# Minibinder edits against holo-[acyl-carrier-protein] synthase

A tryptophan set among phenylalanines and leucines marks this site on bacterial holo-[acyl-carrier-protein] synthase, a largely helical surface that is also rich in charged residues. The binder is a 66-residue minibinder.

Target sequence: MICGVGIDLVDVERMERLLERWGERAVARLFTPSEIRHCRGKVNRAECFAARFAAKEALAKALGHGWCEHFRWLDVEVVTDRAGKPSFVISGITRELVLQKRVFLSMTHIKSHSAAIVVTEEC

Starting binder: SDKLKKFRDEVEFDATLHRELGINPSPSFKSTLNYKLKEYENDPDYEKMKKIVEKIFEELKKESLQ

Folding the sequences together gives this model.
């Protein structure tokens, strides 16, 4: 049974300006070391970071208002397989929010925005 | 105190990130600030820290209604 849906859009230019102004402080606050290495290898780094932040925000939205107190950005890692299919690796206290759930992620990018949708299913 | 000043700097930075990304409402941001506040629940300055967080939430809420 589907128990949550979240969607988020992130303006790529805003992410680019944030990266220019705040650099490693912003990146280290929002993204895991693995995500940082992945996105820094991309031609459009801001697009990559924007997509990952959209995914994390979409997950927080899908989990609902009352459960957000245990959501931490660095507990949530977006990984991609060799075909480019994204999924989450969730750790720490944030993992408790998804123990009894299946979590589905899709991401896409256009020049101006990155987007993510998350669907949660009760097992 | 140095601890209170550091706390204020950290939460104001998180608020800056929220504003620059233009995300409203932001469950992940709210959770992050509440979790950070909980880490100091036994600190003598806890009530001052709580008021700082509450003020940030009110400011962001007002901004999102425009």
């Amino acid at each position: 049974m589907i128990c949550g849906v979240g969607i988020d859009l992130v303006d790529v230019e805003r992410m680019e300006r944030l990266l220019e102004r705040w650099g490693e402080r912003a990146v280290a606050r929002l993204f895991t070391p693995s995500e940082i290495r992945h996105c820094r290898g991309k031609v459009n780094r801001a697009e990559c970071f924007a997509a990952r932040f959209a995914a994390k925000e979409a997950l927080a939205k899908a989990l609902g208002h009352g459960w957000c107190e245990h959501f931490r950005w660095l507990d949530v890692e977006v990984v991609t397989d060799r075909a480019g299919k994204p999924s989450f690796v969730i750790s720490g206290i944030t993992r408790e929010l998804v123990l009894q759930k299946r979590v589905f992620l899709s991401m896409t990018h256009i020049k101006s925005h990155s987007a993510a949708i998350v669907v949660t299913e009760e097992c | 105190s140095d601890k209170l000043k550091k706390f204020r700097d950290e939460v104001e930075f998180d608020a800056t990130l929220h504003r620059e990304l233009g995300i409203n409402p932001s469950p992940s941001f709210k959770s992050t600030l509440n979790y950070k506040l909980k880490e100091y629940e036994n600190d003598p300055d806890y009530e001052k820290m709580k008021k700082i967080v509450e003020k940030i939430f009110e400011e962001l809420k007002k901004e999102s209604l425009q």

All structures here are computed, as is every verdict on whether an edit helps, harms or preserves binding; nothing is measured.

The binder's first helix lies along target L18, W22 and A26, a loop crosses target F53, and the second helix meets target E57, F71 and W73. Each mutant is made from the template, the best design so far, and replaces it only if predicted to be better. Edited positions always belong to the binder.

## Mutant 1

D to W at position 9 with F to V at position 13 computes as strongly negative for binding. In the template's first helix, D9 forms a salt bridge with target R25, and F13 lies against target W22, R25 and A26. The mutant cannot be placed reliably. Losing either the charge or the ring could be responsible.

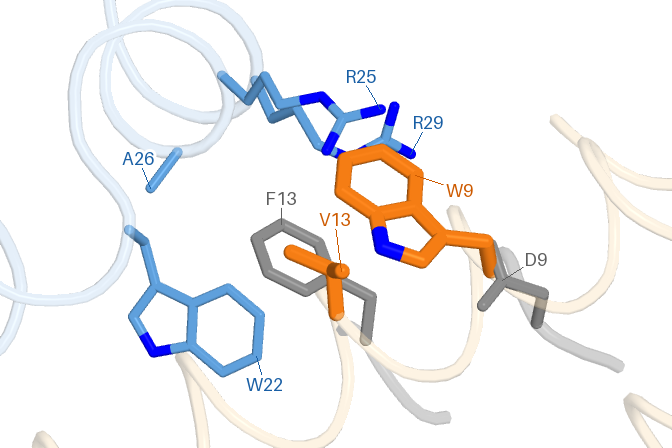
D to W at position 9 and F to V at position 13 near target W22, R25, A26 and R29, with old side chains gray, new ones orange and target residues blue. Only one of the repeated predictions is pictured each time, with dashes for its possible hydrogen bonds; the text counts only contacts that most of the models share.

## Mutant 2

For H to M at position 18, the predicted call is improved binding. The histidine, in the first helix, has no steady partner, whereas methionine reaches target F53 and W73. A flexible, nonpolar chain plausibly suits these rings better. Elsewhere, binder L17 gains target W22 and binder T32 hydrogen-bonds to the backbone of target F71, while binder Y35 loses its hydrogen bond to target R72. This mutant becomes the template.

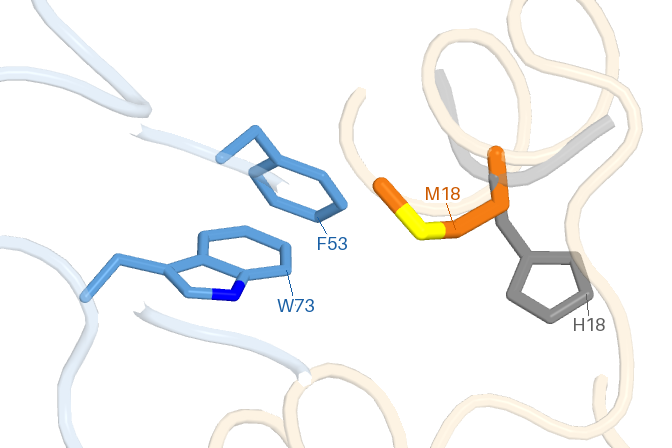
H to M at position 18, with target F53 and W73.

## Mutant 3

Against the template, I to F at position 23 is modelled as worse. This loop isoleucine rests on target F53; phenylalanine keeps that contact and adds target D8 and V10. Other contacts shift, with binder E20 leaving target L18 and binder P27 leaving target K61. The larger ring may nudge the binder out of its fit.

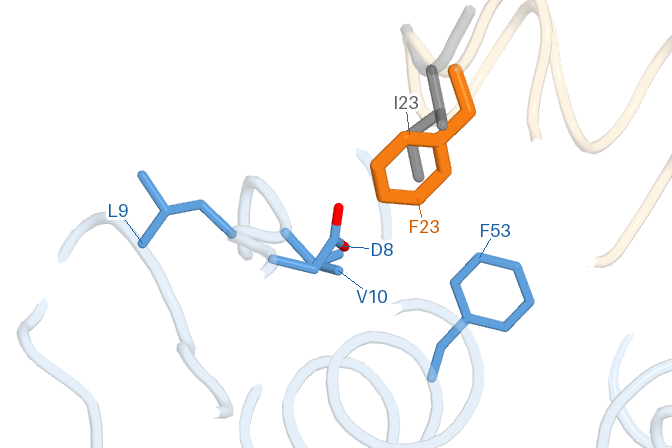
I to F at position 23, with target D8, L9, V10 and F53.

## Mutant 4

With N to R at position 34, predicted binding stays about the same. Neither side chain makes a steady target contact from this spot in the second helix, so the added charge appears to go unused. The template keeps N34.

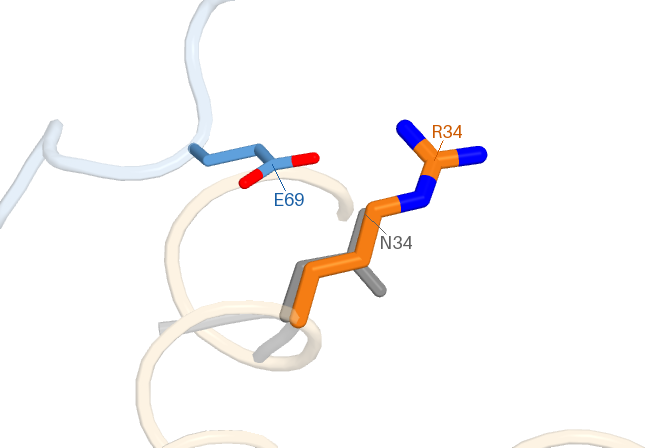
N to R at position 34, with target E69.

## Mutant 5

L to Q at position 17 with S to T at position 28 computes as a major setback. Binder L17 nestles among target L18, W22, A26, R29 and L30, and binder S28 hydrogen-bonds to target E57 and W73. No trustworthy complex emerges for the mutant. A polar amide in a greasy pocket or an extra methyl in a tight spot could each explain this.

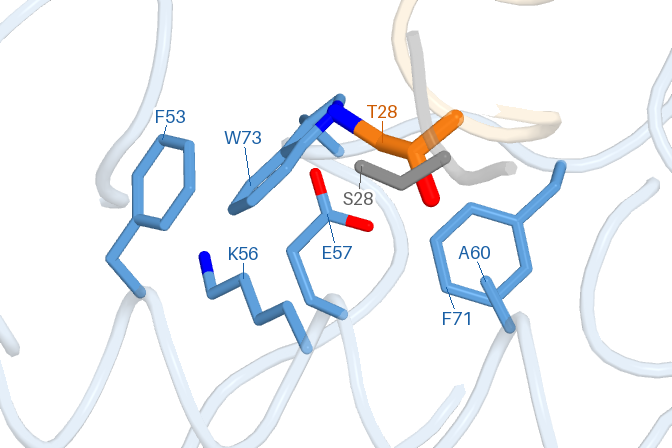
S to T at position 28, with target F53, E57, F71 and W73.

## Mutant 6

The predicted call for D to A at position 9 is weakened binding. In this template the aspartate only grazes target R25, and alanine has no lasting contact. The contacts explain little, though a longer-range attraction to the arginine may be lost.

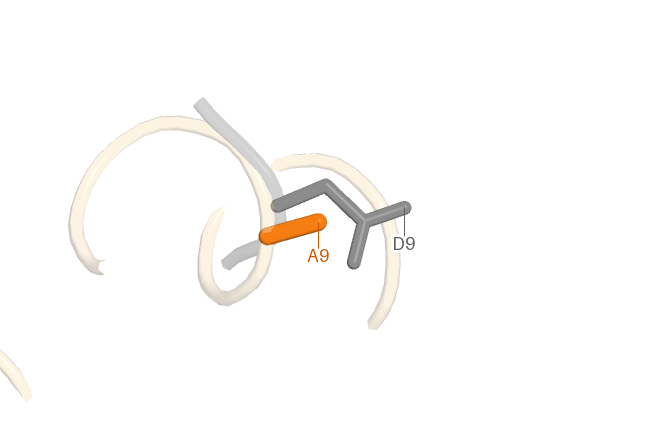
D to A at position 9, with no target residue close enough to draw.

## Mutant 7

N to V at position 34 is modelled as roughly equivalent to the template. Valine just brushes target E69, where asparagine has no steady partner. As with arginine, the position seems too peripheral to matter, and N34 stays.

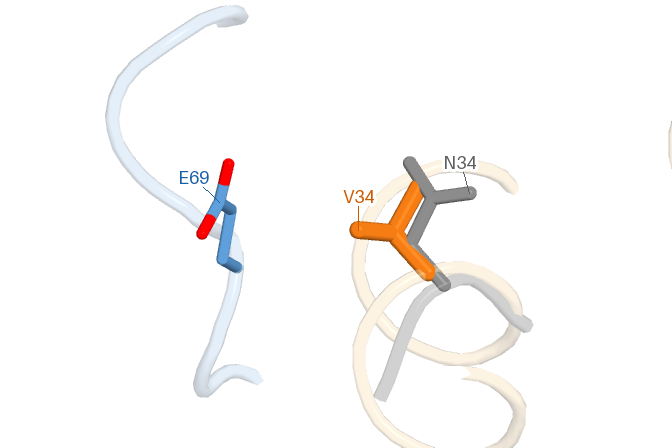
N to V at position 34, with target E69.

## Mutant 8

With F to L at position 13 and R to Y at position 19, predicted binding deteriorates sharply, and the mutant has no dependable placement. Binder F13 covers target W22, R25 and A26, while binder R19 only skims target R14. The lost aromatic ring is the likelier cause, but the edits are not tested apart.

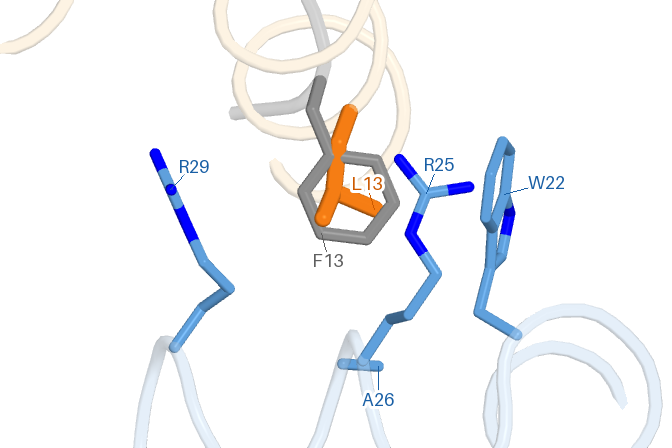
F to L at position 13, with target W22, R25, A26 and R29.

## Mutant 9

P to F at position 27 with F to P at position 29 computes as negative for binding. Binder P27 rests against target K61, which the new phenylalanine hardly reaches. Position 29 trades target W73 for A60. Binder M18 also loses target F53, and binder S26 its hydrogen bond to target E57. Moving the proline deeper into the second helix may distort its first turn.

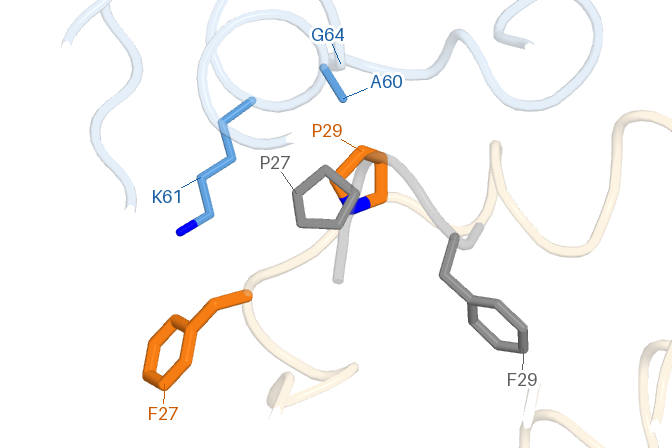
P to F at position 27 and F to P at position 29, with target A60, K61 and G64 and the old binder laid onto the new pose.

## Mutant 10

For S to V at position 31, the predicted call is weaker binding. This second-helix serine touches target C68 and F71 and hydrogen-bonds to the C68 backbone. Valine keeps the contacts but loses the bond, and its branched side chain may crowd the target's loop.

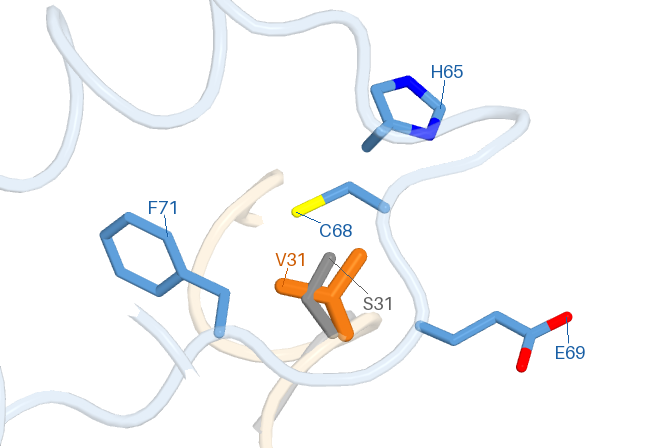
S to V at position 31, with target H65, C68, E69 and F71.

## Mutant 11

L to E at position 21 is modelled as far worse than the template, with no credible docked arrangement. The leucine, late in the first helix, sits against target M15, L18 and F53. Burying a carboxylate in this nonpolar patch would probably be costly.

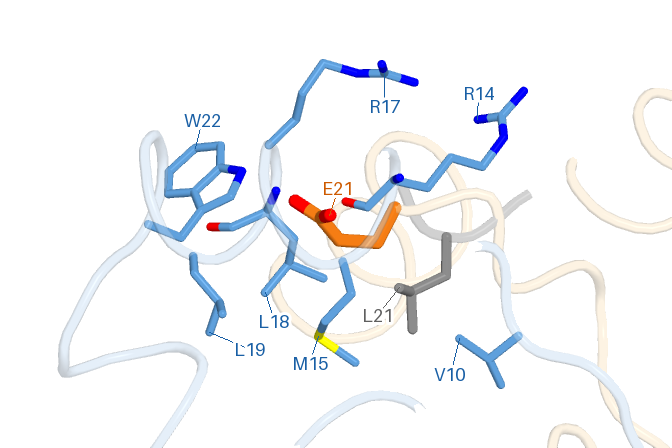
L to E at position 21, laid onto the earlier design's pose, with target V10, R14, M15 and L18.

## Mutant 12

With S to G at position 31, predicted binding improves. Glycine gives up the serine's hydrogen bond to target C68 and only lightly touches target E69, H70 and F71, so the contacts alone do not explain the gain. Taken with the valine result, it suggests that room for the target's loop matters more than a hydroxyl. This mutant becomes the template.

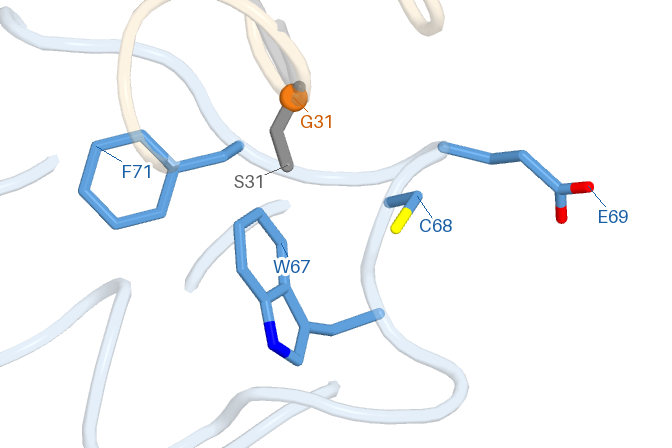
S to G at position 31, with target W67, C68, E69 and F71.

## Mutant 13

P to F at position 27 with F to L at position 29 computes as positive for binding. F27 keeps the proline's contacts with target A60 and K61, adds target G66, and makes a backbone hydrogen bond to target E57, plausibly through the amide hydrogen that proline lacks. L29 retains target W73. The contrast with mutant 9 points to P29 as the trouble there, although the templates also differ at position 31. Neither edit earns sole credit, and both enter the template.

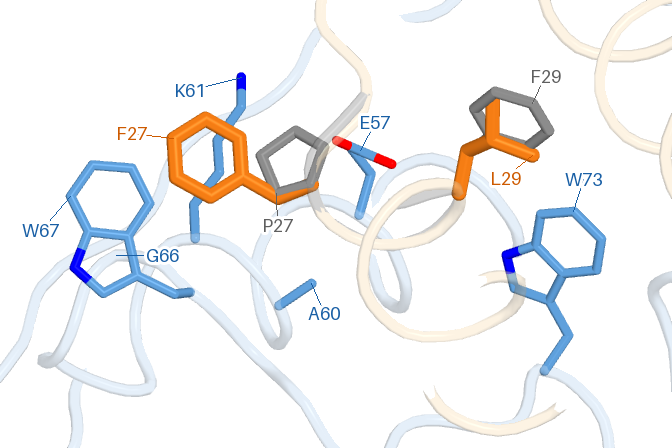
P to F at position 27 and F to L at position 29, with target E57, A60, K61, G66 and W73.

## Mutant 14

The predicted call for S to R at position 26 is greatly weakened binding. The loop serine hydrogen-bonds to target E57. Arginine scarcely meets that glutamate despite its opposite charge, and binder I23 loses target F53. The spot seems to need a short donor.

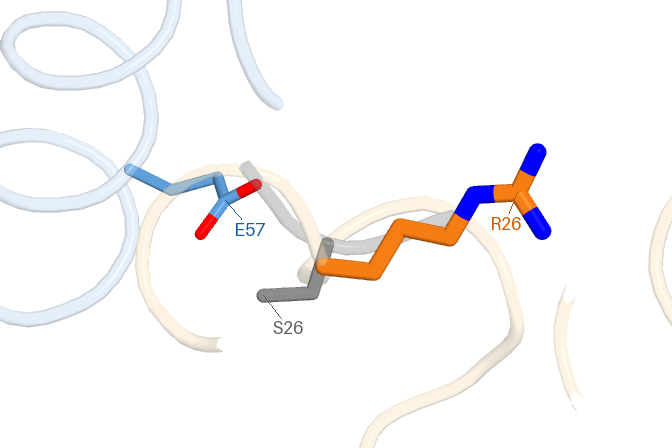
S to R at position 26, with target E57.

## Mutant 15

Against the template, I to E at position 23 is modelled as much worse. Glutamate abandons target F53 and only grazes target L9, while binder S28 loses its hydrogen bond to target W73. With the phenylalanine result, this suggests a preference for a nonpolar side chain of moderate size.

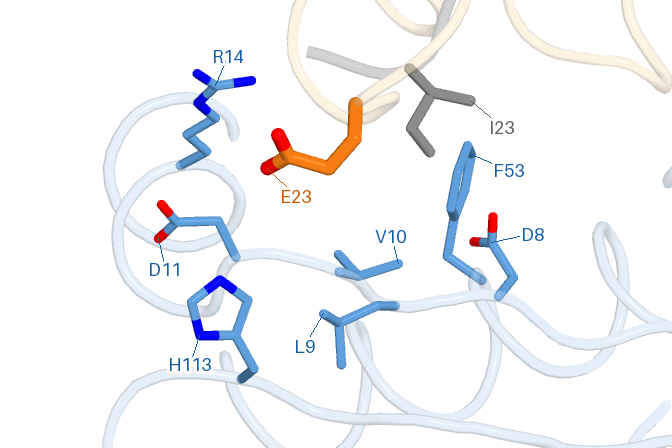
I to E at position 23, with target D8, L9, V10 and F53.

## Mutant 16

With L to A at position 17 and I to L at position 23, predicted binding falls steeply, and no reliable complex forms in the model. Alanine would leave a gap among target L18, W22, A26, R29 and L30. That seems more disruptive than reshaping the side chain beside target F53, but neither edit is isolated.

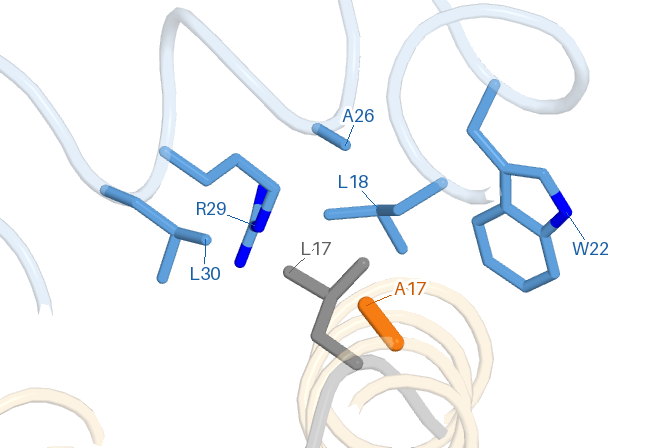
L to A at position 17, with target L18, W22, A26, R29 and L30.

## Mutant 17

S to Y at position 28 computes as strongly negative for binding. The serine bonds to target E57 through both backbone and side chain, and also to target W73. Tyrosine leans against target L30 and W73 but makes none of these bonds, probably because it is too large for the space.

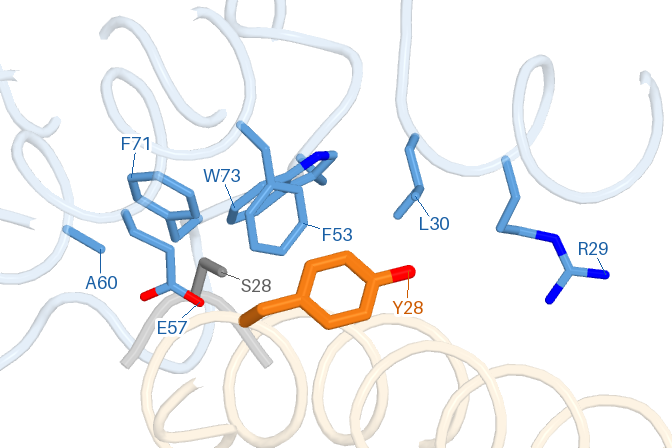
S to Y at position 28, with target L30, E57, F71 and W73.

## Mutant 18

For T to Y at position 16 with S to R at position 28, the predicted call is much weaker binding. Y16 keeps the threonine's contact with target W22 and adds a hydrogen bond to it. R28 forms a salt bridge with target E57 and reaches target W67, but leaves target F71 and W73 and approaches the like charge of target K61. Bulk at position 28 is again suspect, though Y16 may contribute.

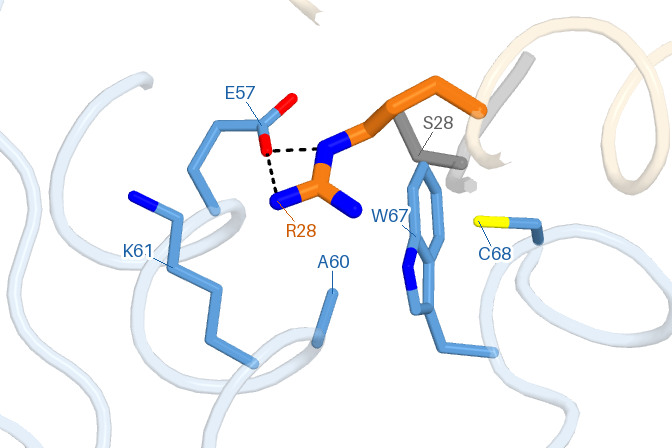
S to R at position 28, with target E57, K61 and W67 and the old binder laid onto the new pose.

## Mutant 19

F to Y at position 13 with E to A at position 20 is modelled as far worse, and the binder's placement becomes uncertain. Tyrosine adds a hydroxyl to the ring lying on target W22, R25 and A26. Alanine removes the salt bridge between binder E20 and target R21. Either could account for the loss.

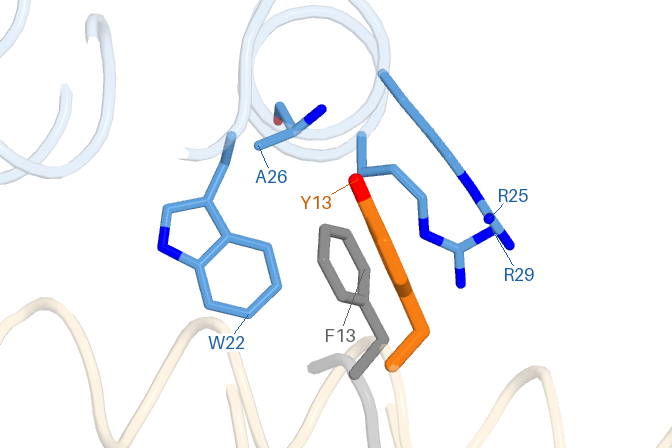
F to Y at position 13, with target W22, R25, A26 and R29.

## What the predictions favor

The best design overall is mutant 13, carrying M18, F27, L29 and G31. It is predicted to bind far better than the start, with a confidently modelled interface.

Final binder: SDKLKKFRDEVEFDATLMRELGINPSFSLKGTLNYKLKEYENDPDYEKMKKIVEKIFEELKKESLQ

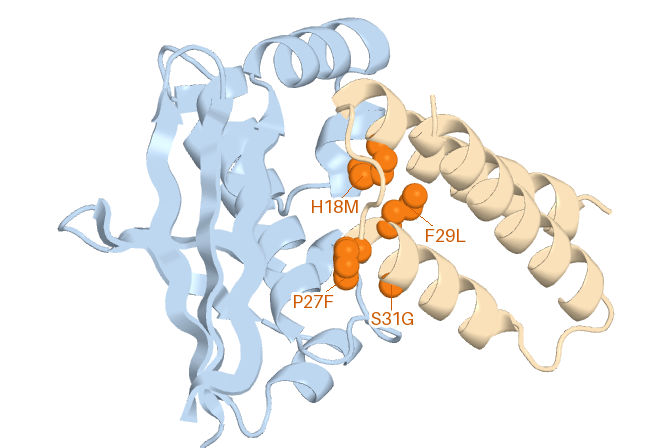
The final complex, with the target pale blue, the binder pale orange and side chains that differ from the start as orange spheres.

The predictions favor a nonpolar face on the binder's first helix and loop: F13 and L17 around target W22 and A26, M18 against target F53 and W73, and L21 and I23 beside target F53. The case for F13 and L17 rests on their contacts and on paired edits only. At the rim, binder D14 and E20 pair with target R29 and R21, and aspartate is preferred to alanine at position 9.

Around target E57, the models favor small hydrogen-bonding side chains at binder positions 26 and 28, flanked by the nonpolar pair F27 and L29. Position 31 does best as glycine, whose backbone bonds to that of target C68 in the final model. Position 34 tolerates both substitutions tried.

The predictions argue against negative charge at positions 21 and 23, bulky replacements at 23, 26, 28 and 31, and probably proline at 29. Even beside the target's glutamate, a close-fitting serine is favored over an oppositely charged arginine.